# Shaping a minibinder interface with DsrE

The target is the bacterial sulfur reduction protein DsrE.

Target sequence: MKPMSHFARKLFLSTLMASAISMPAIAEQPAPAPQIRIDVPVALKQAKVVFNLDHAAFSGDTPVGLKHMNLMLERFKQAGTESSLVAVFHGDAGYMLLNDEAYNAARKTSTGNPYKGMVEDLIKQGAQIEECVVTMKANKWGNENLLPGVKVNSGALGRIVQLVQEGYVMIQP

Starting binder sequence: VEFASEEDFYREQERIEQQMLREFWREHGGNSGPSGRFYVFSREEQRAWVREYLEYYRRYPYLQ

Folding the sequences together gives this model.
């Protein structure tokens, strides 16, 4: 949940109401946010997007694919964009969708799947999160080894072809 | 080609699919680098993906 954008908007509206009360700036007032001019506004009526998650891409400890999908859905909601986001996990990224027990076994850990919260947030926002059956069979994973709400497709590459032919834009993290 | 187990078969299928992805990126100007990059495919690149997928069936028919 990202309430900070709503807080920032409320702050700007509040400053208009408080202008008659605000005397000289108080030294403890936060610095004004840097000025931003949008020269290329983006207005989408509809967005159909498929993410190809074939490896676990990270910036430091941050899984960039999961982060970008969450940010994208938040932006679409804020803009009123009708969206369909499908995330196809396969190959070296397949382990990111395991439940805690299967994750610990596959990764030799004891603290569960650290990406569980981000995956759950995506599903809650209406994204369709898919695991490739080929990846599952190659690793002896079944549906009971996946996080709740993850769907299984019959093959990642063919699924992406299907979605592209249905008008989805393909994104690679 | 024969495999000792079903698991070995699907591991080989995944290996070949990853090889196809690497070849795809090489052929299309190296646009998408590995880890950490966010790449949006053009319509031409999406059509190339479909073409590469279909060639996959022709090169490795035993994986069908």
């Amino acid at each position: 949940m990202k309430p900070m954008s709503h807080f920032a908007r409320k702050l700007f509206l509040s400053t208009l109401m408080a202008s008659a009360i605000s005397m000289p700036a108080i030294a403890e007032q936060p610095a004004p946010a840097p000025q931003i001019r949008i020269d290329v506004p983006v207005a989408l009526k509809q967005a159909k997007v498929v993410f190809n998650l074939d490896h676990a891409a990270f910036s430091g400890d941050t899984p960039v694919g999961l982060k970008h999908m969450n940010l994208m859905l938040e932006r679409f909601k804020q803009a009123g964009t009708e969206s369909s986001l499908v995330a196809v996990f396969h190959g070296d990224a397949g382990y990111m969708l395991l439940n805690d027990e299967a994750y610990n076994a596959a990764r030799k850990t004891s603290t569960g799947n650290p990406y569980k919260g981000m995956v759950e947030d995506l599903i809650k926002q209406g994204a369709q999160i898919e695991e490739c059956v080929v990846t599952m069979k190659a690793n002896k994973w079944g549906n009971e080894n996946l996080l709740p709400g993850v769907k299984v497709n019959s093959g990642a590459l063919g699924r992406i072809v299907q979605l592209v032919q249905e008008g989805y834009v393909m994104i690679q993290p | 080609v024969e495999f000792a187990s079903e698991e070995d078969f699907y591991r080989e299928q995944e290996r070949i699919e990853q090889q196809m992805l690497r070849e795809f990126w090489r052929e299309h100007g190296g646009n998408s680098g590995p880890s950490g990059r966010f790449y949006v495919f053009s319509r031409e690149e999406q059509r190339a993906w479909v073409r590469e997928y279909l060639e996959y069936y022709r090169r490795y028919p035993y994986l069908q």

All structures and binding outcomes described here come from computational prediction, not from measurement.

## The first helix and the connecting loop

Trial 1 makes three replacements in the starting binder, which is the initial baseline: Y10I, R11L and R37I. In the first helix, Y10 lies against target V134, K137 and A138 and hydrogen-bonds to K137, while R11 touches target A138 and bonds to its backbone. R37, in the loop, grazes target Q172 and P173. The calculation strongly disfavors the variant and cannot place it reliably. Losing the ring and the hydrogen bonds may loosen the helix, but the effects cannot be separated.

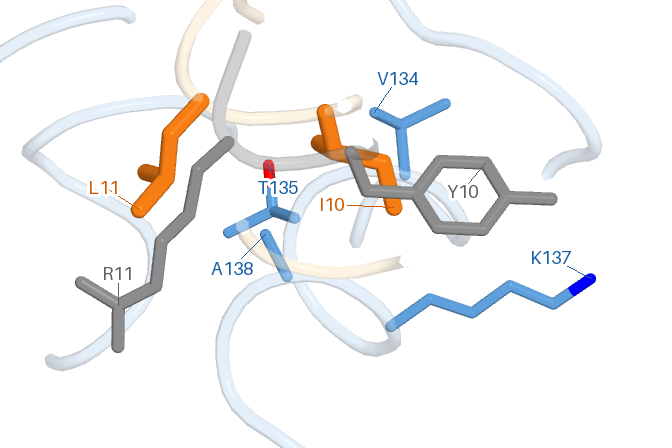
Y10I and R11L overlaid on the baseline pose, with old side chains gray, new ones orange, and target V134, T135, K137 and A138 blue. Here and below, any dashes link polar atoms that lie close in one sampled model; some don't hold up in repeat predictions, and the text doesn't count them.

Trial 2 makes R37M alone, removing the charge beside target Q172 and P173. The variant is expected to be a weaker binder. It has no dependable pose, and the arginine's marginal contacts do not explain the loss.

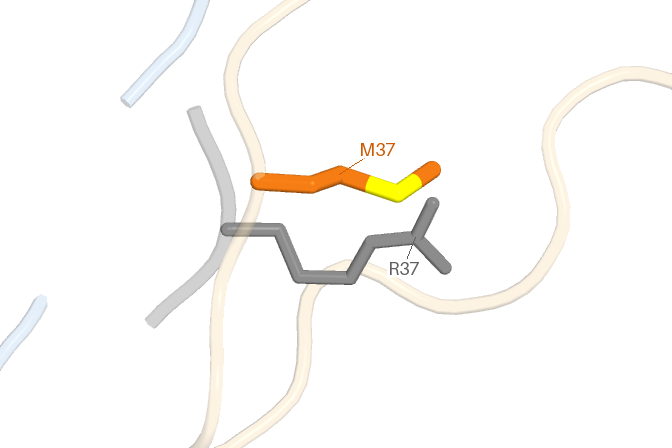
R37M overlaid on the baseline pose, with no target residue near enough to draw.

Trial 3, F38R, replaces a loop ring that rests on target H68 and I171. Predicted binding is essentially unchanged, and the baseline stays. R38 only brushes target Q172, but binder R37 gains a salt bridge to target D54 and a hydrogen bond to H55, and binder M20 meets target L157. These gains may offset the lost packing.

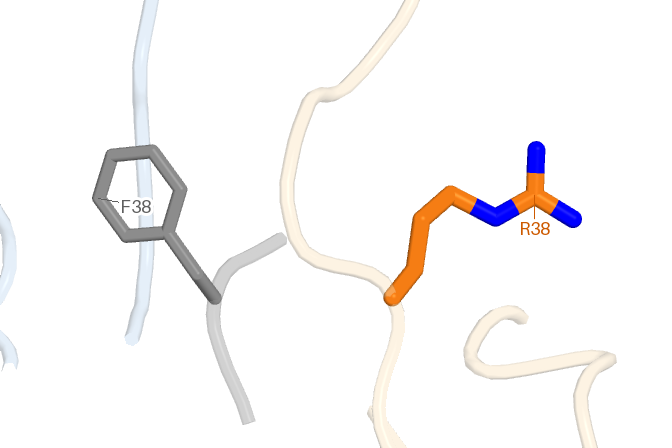
F38R, with the old binder overlaid on the new pose and no target residue near enough to draw.

## The second helix

In trial 4, Y53H alters a residue of the second helix that covers target L157, G158 and V161. A much weaker binder is expected, and no reliable pose emerges. Glycine leaves room on a helix surface for a ring to lie flat, and the smaller, more polar histidine probably covers this nonpolar patch poorly.

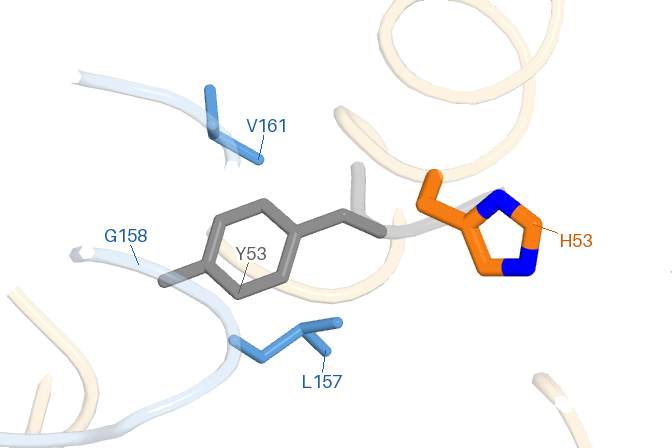
Y53H beside target L157, G158 and V161.

Trial 5 makes W49F one turn away, where tryptophan contacts target L157, I160 and M170. The calculation strongly favors it, and it becomes the baseline. F49 keeps target I160 and M170 and trades L157 for V161, while binder Q18 gains a hydrogen bond to target H90. The compact, wholly nonpolar ring may fit this hydrophobic site better and let both helices settle.

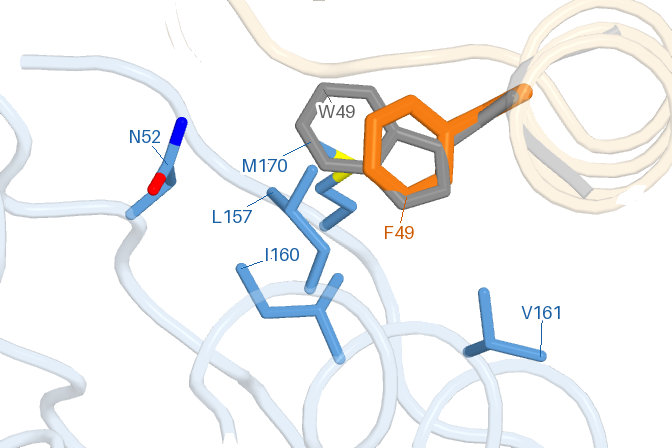
W49F among target N52, L157, I160, V161 and M170.

## Packing along the target's strands and helices

Trial 6 combines R11K, F38Y and F41A. R11 bonds to the backbone of target A138, F38 now touches target F51, H68 and I171, and F41 lies on target M170 and Q172. The calculation has no clear preference, so none is retained. K11 still touches A138 without the bond. Y38 hydrogen-bonds to target H68 and trades F51 for V64 and P173, while binder Q46 loses a bond to the backbone of target Y168. A41 keeps the backbone pairing with target M170, which may matter more than the ring.

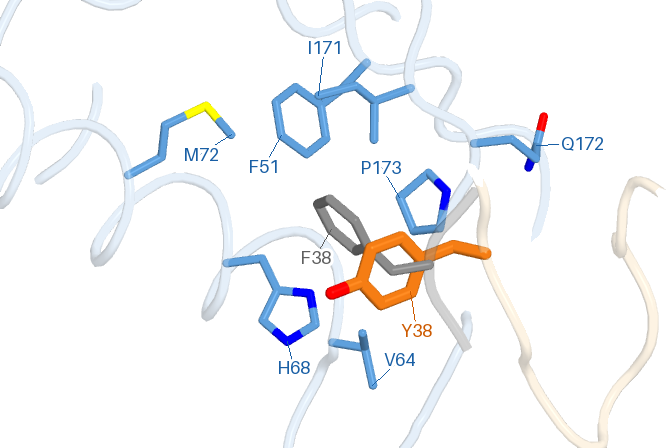
F38Y with target F51, V64, H68, M72, I171, Q172 and P173.

Trial 7 pairs Y10I with P34L. Y10 spans target V134, K137 and A138, whereas P34 only skims target F58. This pair is heavily disfavored by the calculation. I10 loses V134 and the bond to K137, L34 finds no lasting contact, and binder E7 and R11 lose packing on target K140 and A138, respectively. A short, branched side chain may seat the helix less well, although removing the loop's proline could also contribute.

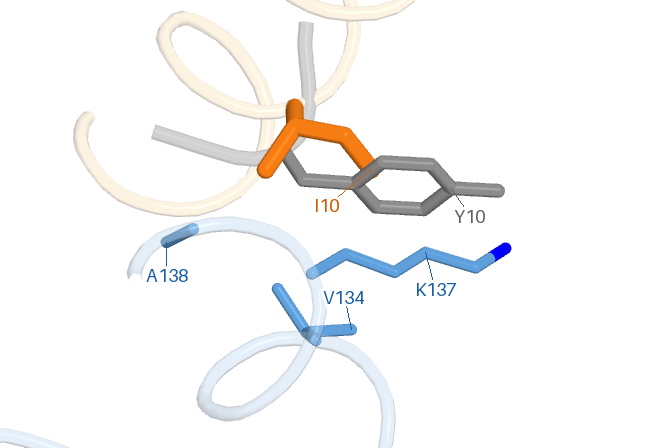
Y10I facing target V134, K137 and A138.

Trial 8 introduces R11M, at the contact with target A138, and F49K, at the ring lodged among target I160, V161 and M170. The result is expected to be a far weaker binder, with no trustworthy placement. Burying a charge among hydrophobic side chains is the likely cost, though F49K is not tested alone.

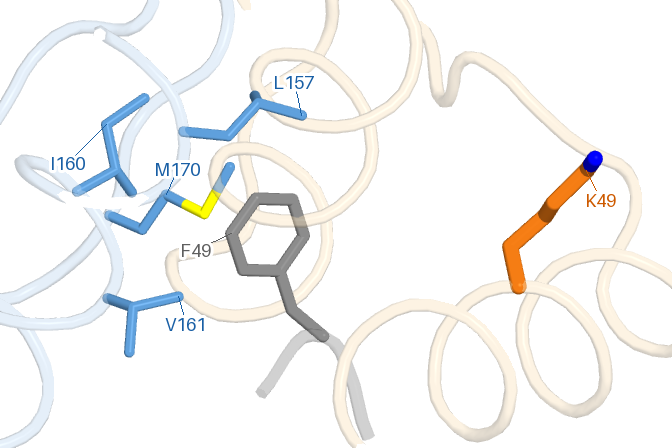
F49K overlaid on the baseline pose, with target L157, I160, V161 and M170.

In trial 9, Y39R changes a loop residue whose backbone pairs with that of target Q172. It is neither favored nor disfavored by the calculation and is not kept. The pairing persists, and binder F24 picks up target M170. A main-chain bond plausibly leaves the side chain free to vary.

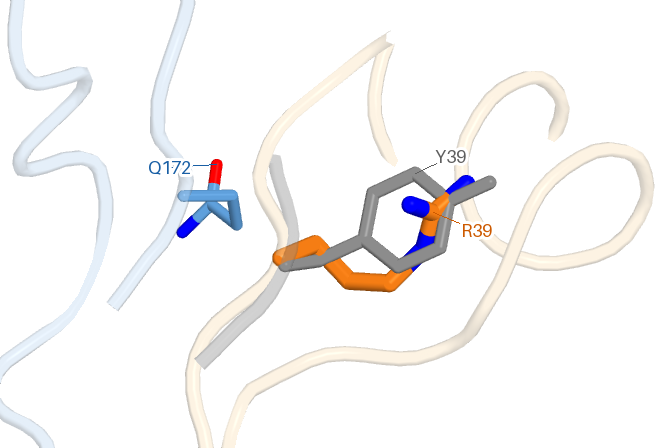
Y39R next to target Q172.

Trial 10 makes E7D, F49Y and Y53W. E7 touches target A138 and forms a salt bridge with K140, F49 meets target I160, V161 and M170, and Y53 covers target L157, G158 and V161. The calculation disfavors the set by a wide margin. Both rings keep their partners, but D7 retains only the salt bridge, binder Y10 leaves target V134, and binder R11 leaves target A138. Bulkier rings or the shorter acid may displace the first helix, despite the conservative look of each replacement.

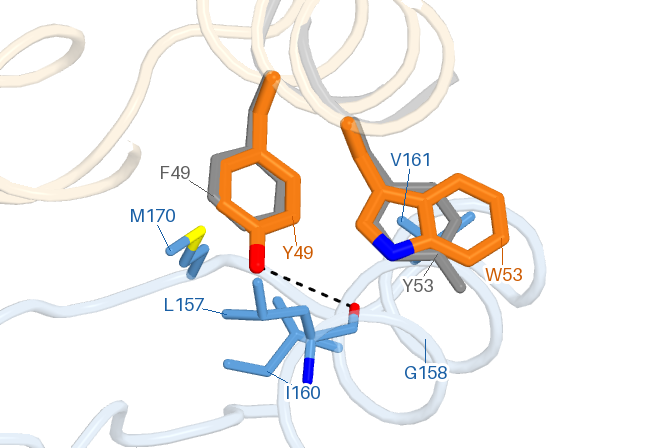
F49Y and Y53W against target L157, G158, I160, V161 and M170.

## From the tip of the first helix to the loop

Trial 11 makes E7Q, neutralizing the glutamate that contacts target A138 and K140. The variant is expected to be a stronger binder and becomes the baseline. Q7 touches both residues and exchanges the salt bridge for a hydrogen bond to the A138 backbone. An amide can donate to a carbonyl, as a carboxylate cannot, and that may be worth more here than the charge pair.

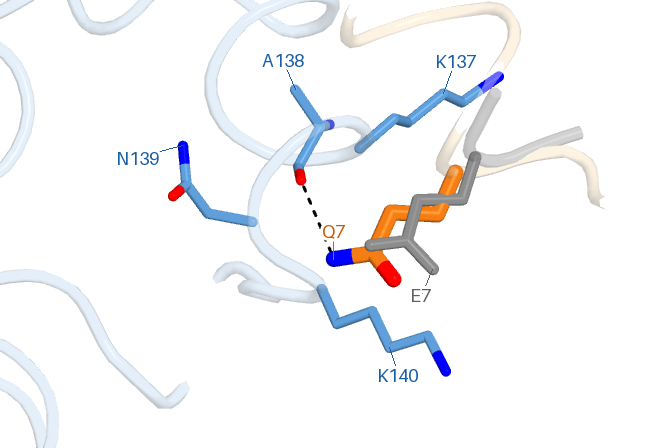
E7Q near target K137, A138, N139 and K140.

Trial 12 brings together M20F, F38L and Y39H. M20 scarcely reaches target L157, F38 rests on target F51, H68 and I171, and Y39 pairs with the backbone of target Q172. The calculation favors the combination, and all three carry forward. F20 packs against L157, L38 adds target P173, and H39 preserves the pairing, while binder F41 loses target I171. Fuller hydrophobic coverage is a plausible cause, but no single replacement can be credited.

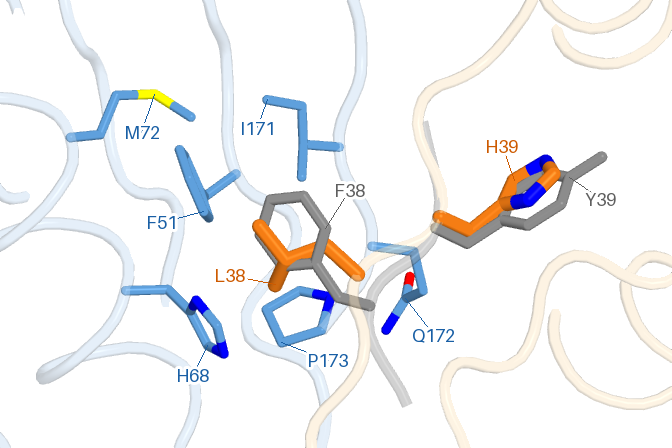
F38L and Y39H with target F51, H68, M72, I171, Q172 and P173.

Trial 13, R37G, removes the side chain that grazes target Q172 and P173. Expected binding stays about level, and the baseline is unchanged. G37 lightly touches those residues and target V64, while binder F41 loses Q172. The arginine appears to contribute little in this baseline.

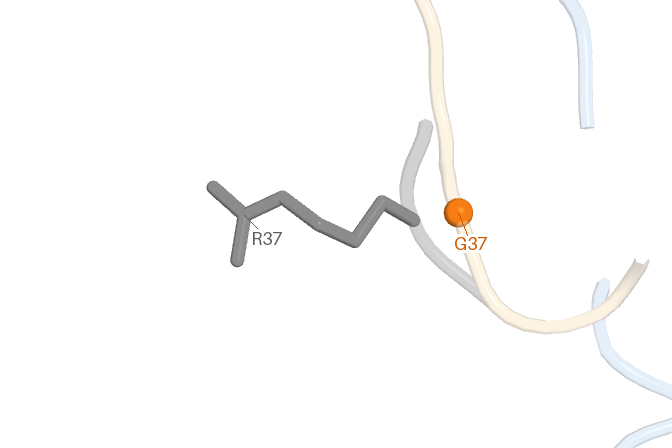
R37G, with no target residue within drawing range.

Trial 14 applies E17K and F20Y to two residues of the first helix that lean on target L157. A weaker binder is expected. Both still reach L157, and K17 hydrogen-bonds to target H90, but binder Q18 loses its own bond there. Binder E14 shifts its packing from target G91 to V134, and binder V40 meets target I171. The charge reversal may disturb this polar network, or the added hydroxyl may suit the leucine poorly.

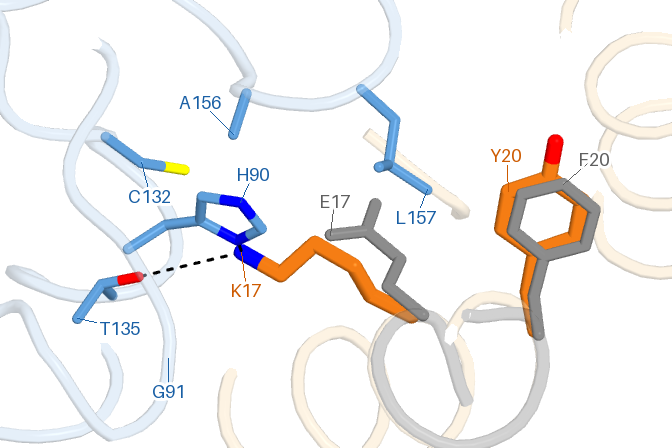
E17K and F20Y with target H90, G91, C132, T135, A156 and L157.

## Around the target's C-terminus

Trial 15 tests R37I at the faint contact with target Q172 and P173. The calculation is indifferent, and arginine stays. I37 touches the same residues just as lightly. This tolerance points toward the helix replacements as the trouble in trial 1, although the baselines differ.

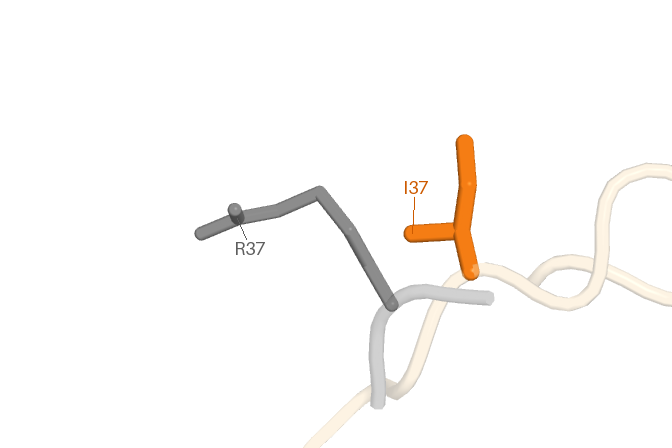
R37I, with no target residue close enough to show.

Trial 16 joins R11M with F41I. R11 rests on target A138, while F41 touches target M170 and Q172 and pairs with the M170 backbone. The variant is expected to bind about as well as the baseline and is set aside. M11 keeps A138, and I41 gives up only Q172. Neither original side chain seems essential, which supports F49K as the main liability in trial 8.

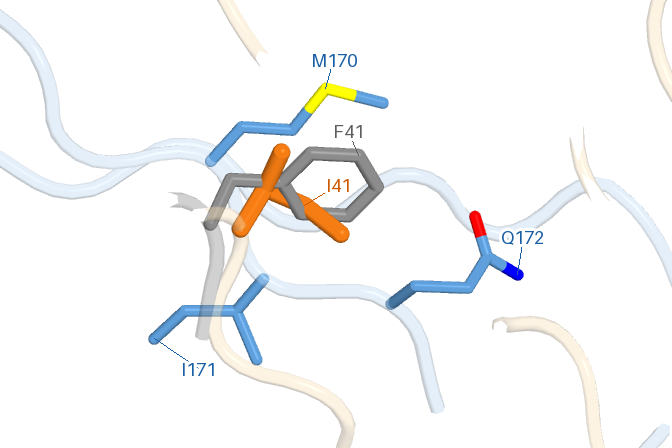
F41I alongside target M170, I171 and Q172.

Trial 17 places G30I and S32P in the loop. G30 brushes target Q172, and S32 touches target P173 and hydrogen-bonds to its backbone. The pair is favored by the calculation and enters the baseline. I30 makes no persistent contact, P32 lies against Q172, and binder F41 loses its contact with that residue. These contacts do not readily explain the gain. Removing a glycine and adding a proline may stiffen the loop in a suitable shape.

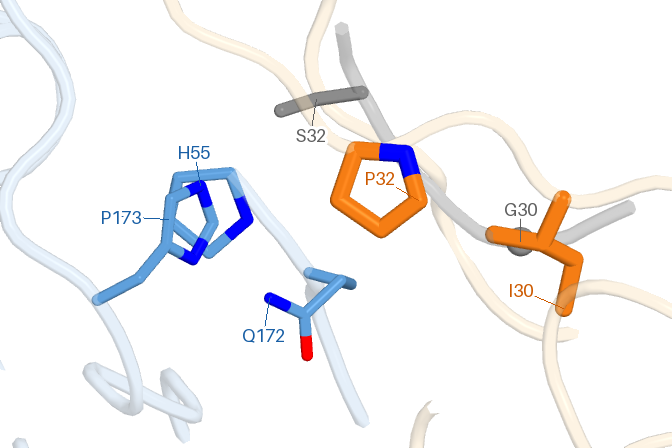
S32P and G30I with target H55, Q172 and P173.

Trial 18 makes W25Y and G33N. W25, in the first helix, lies on target Q172, and G33, in the loop, skims target H55, A57 and P173. Predicted binding hardly moves, so neither is adopted. Y25 hydrogen-bonds to target N52 and Q172, and N33 settles against A57. The new bonds may only repay the cost of taking polar groups out of water.

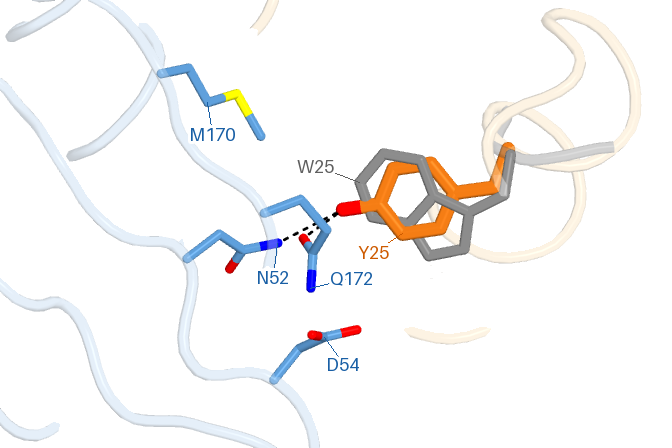
W25Y among target N52, D54, M170 and Q172.

## What DsrE wants from a binder

The best design is that of trial 17, carrying E7Q, M20F, G30I, S32P, F38L, Y39H and W49F. It is expected to be a far stronger binder than the start, and its interface is predicted with confidence.

Final binder sequence: VEFASEQDFYREQERIEQQFLREFWREHGINPGPSGRLHVFSREEQRAFVREYLEYYRRYPYLQ

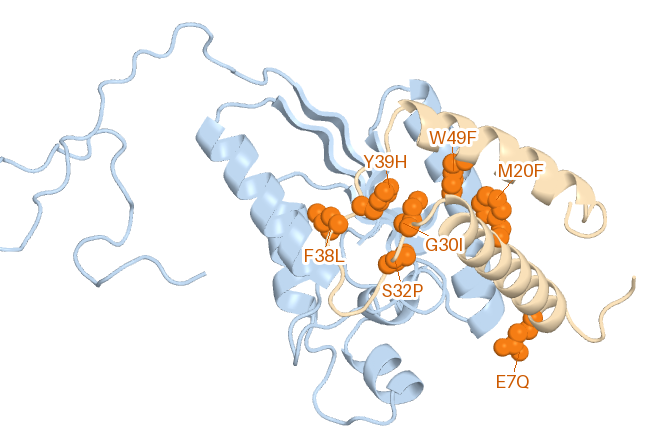
The whole final complex, with the target pale blue, the binder pale orange and side chains that differ from the start as orange spheres.

The predictions favor closely fitted rings on the hydrophobic surface around target L157, G158, V161 and M170: phenylalanine at binder position 49 and tyrosine at 53. Single replacements support both choices. On the first helix, they favor glutamine at 7, bonding to the backbone of target A138, and probably tyrosine at 10, spread across target V134, K137 and A138.

In the modelled loop, binder positions 39 and 41 pair with target Q172 and M170 through the backbone and accept varied side chains. Phenylalanine at 20 and leucine at 38 are favored as part of one set, and isoleucine at 30 with proline at 32 as another.

The predictions argue against tryptophan at 49 and histidine at 53. With less certainty, because these come in combinations, they also discourage a charge or hydroxyl at 49, a larger ring at 53, isoleucine at 10, and lysine at 17 together with tyrosine at 20. Extra hydrogen bonds do not reliably improve predicted binding, and the largest gain comes from matching a nonpolar ring to its site.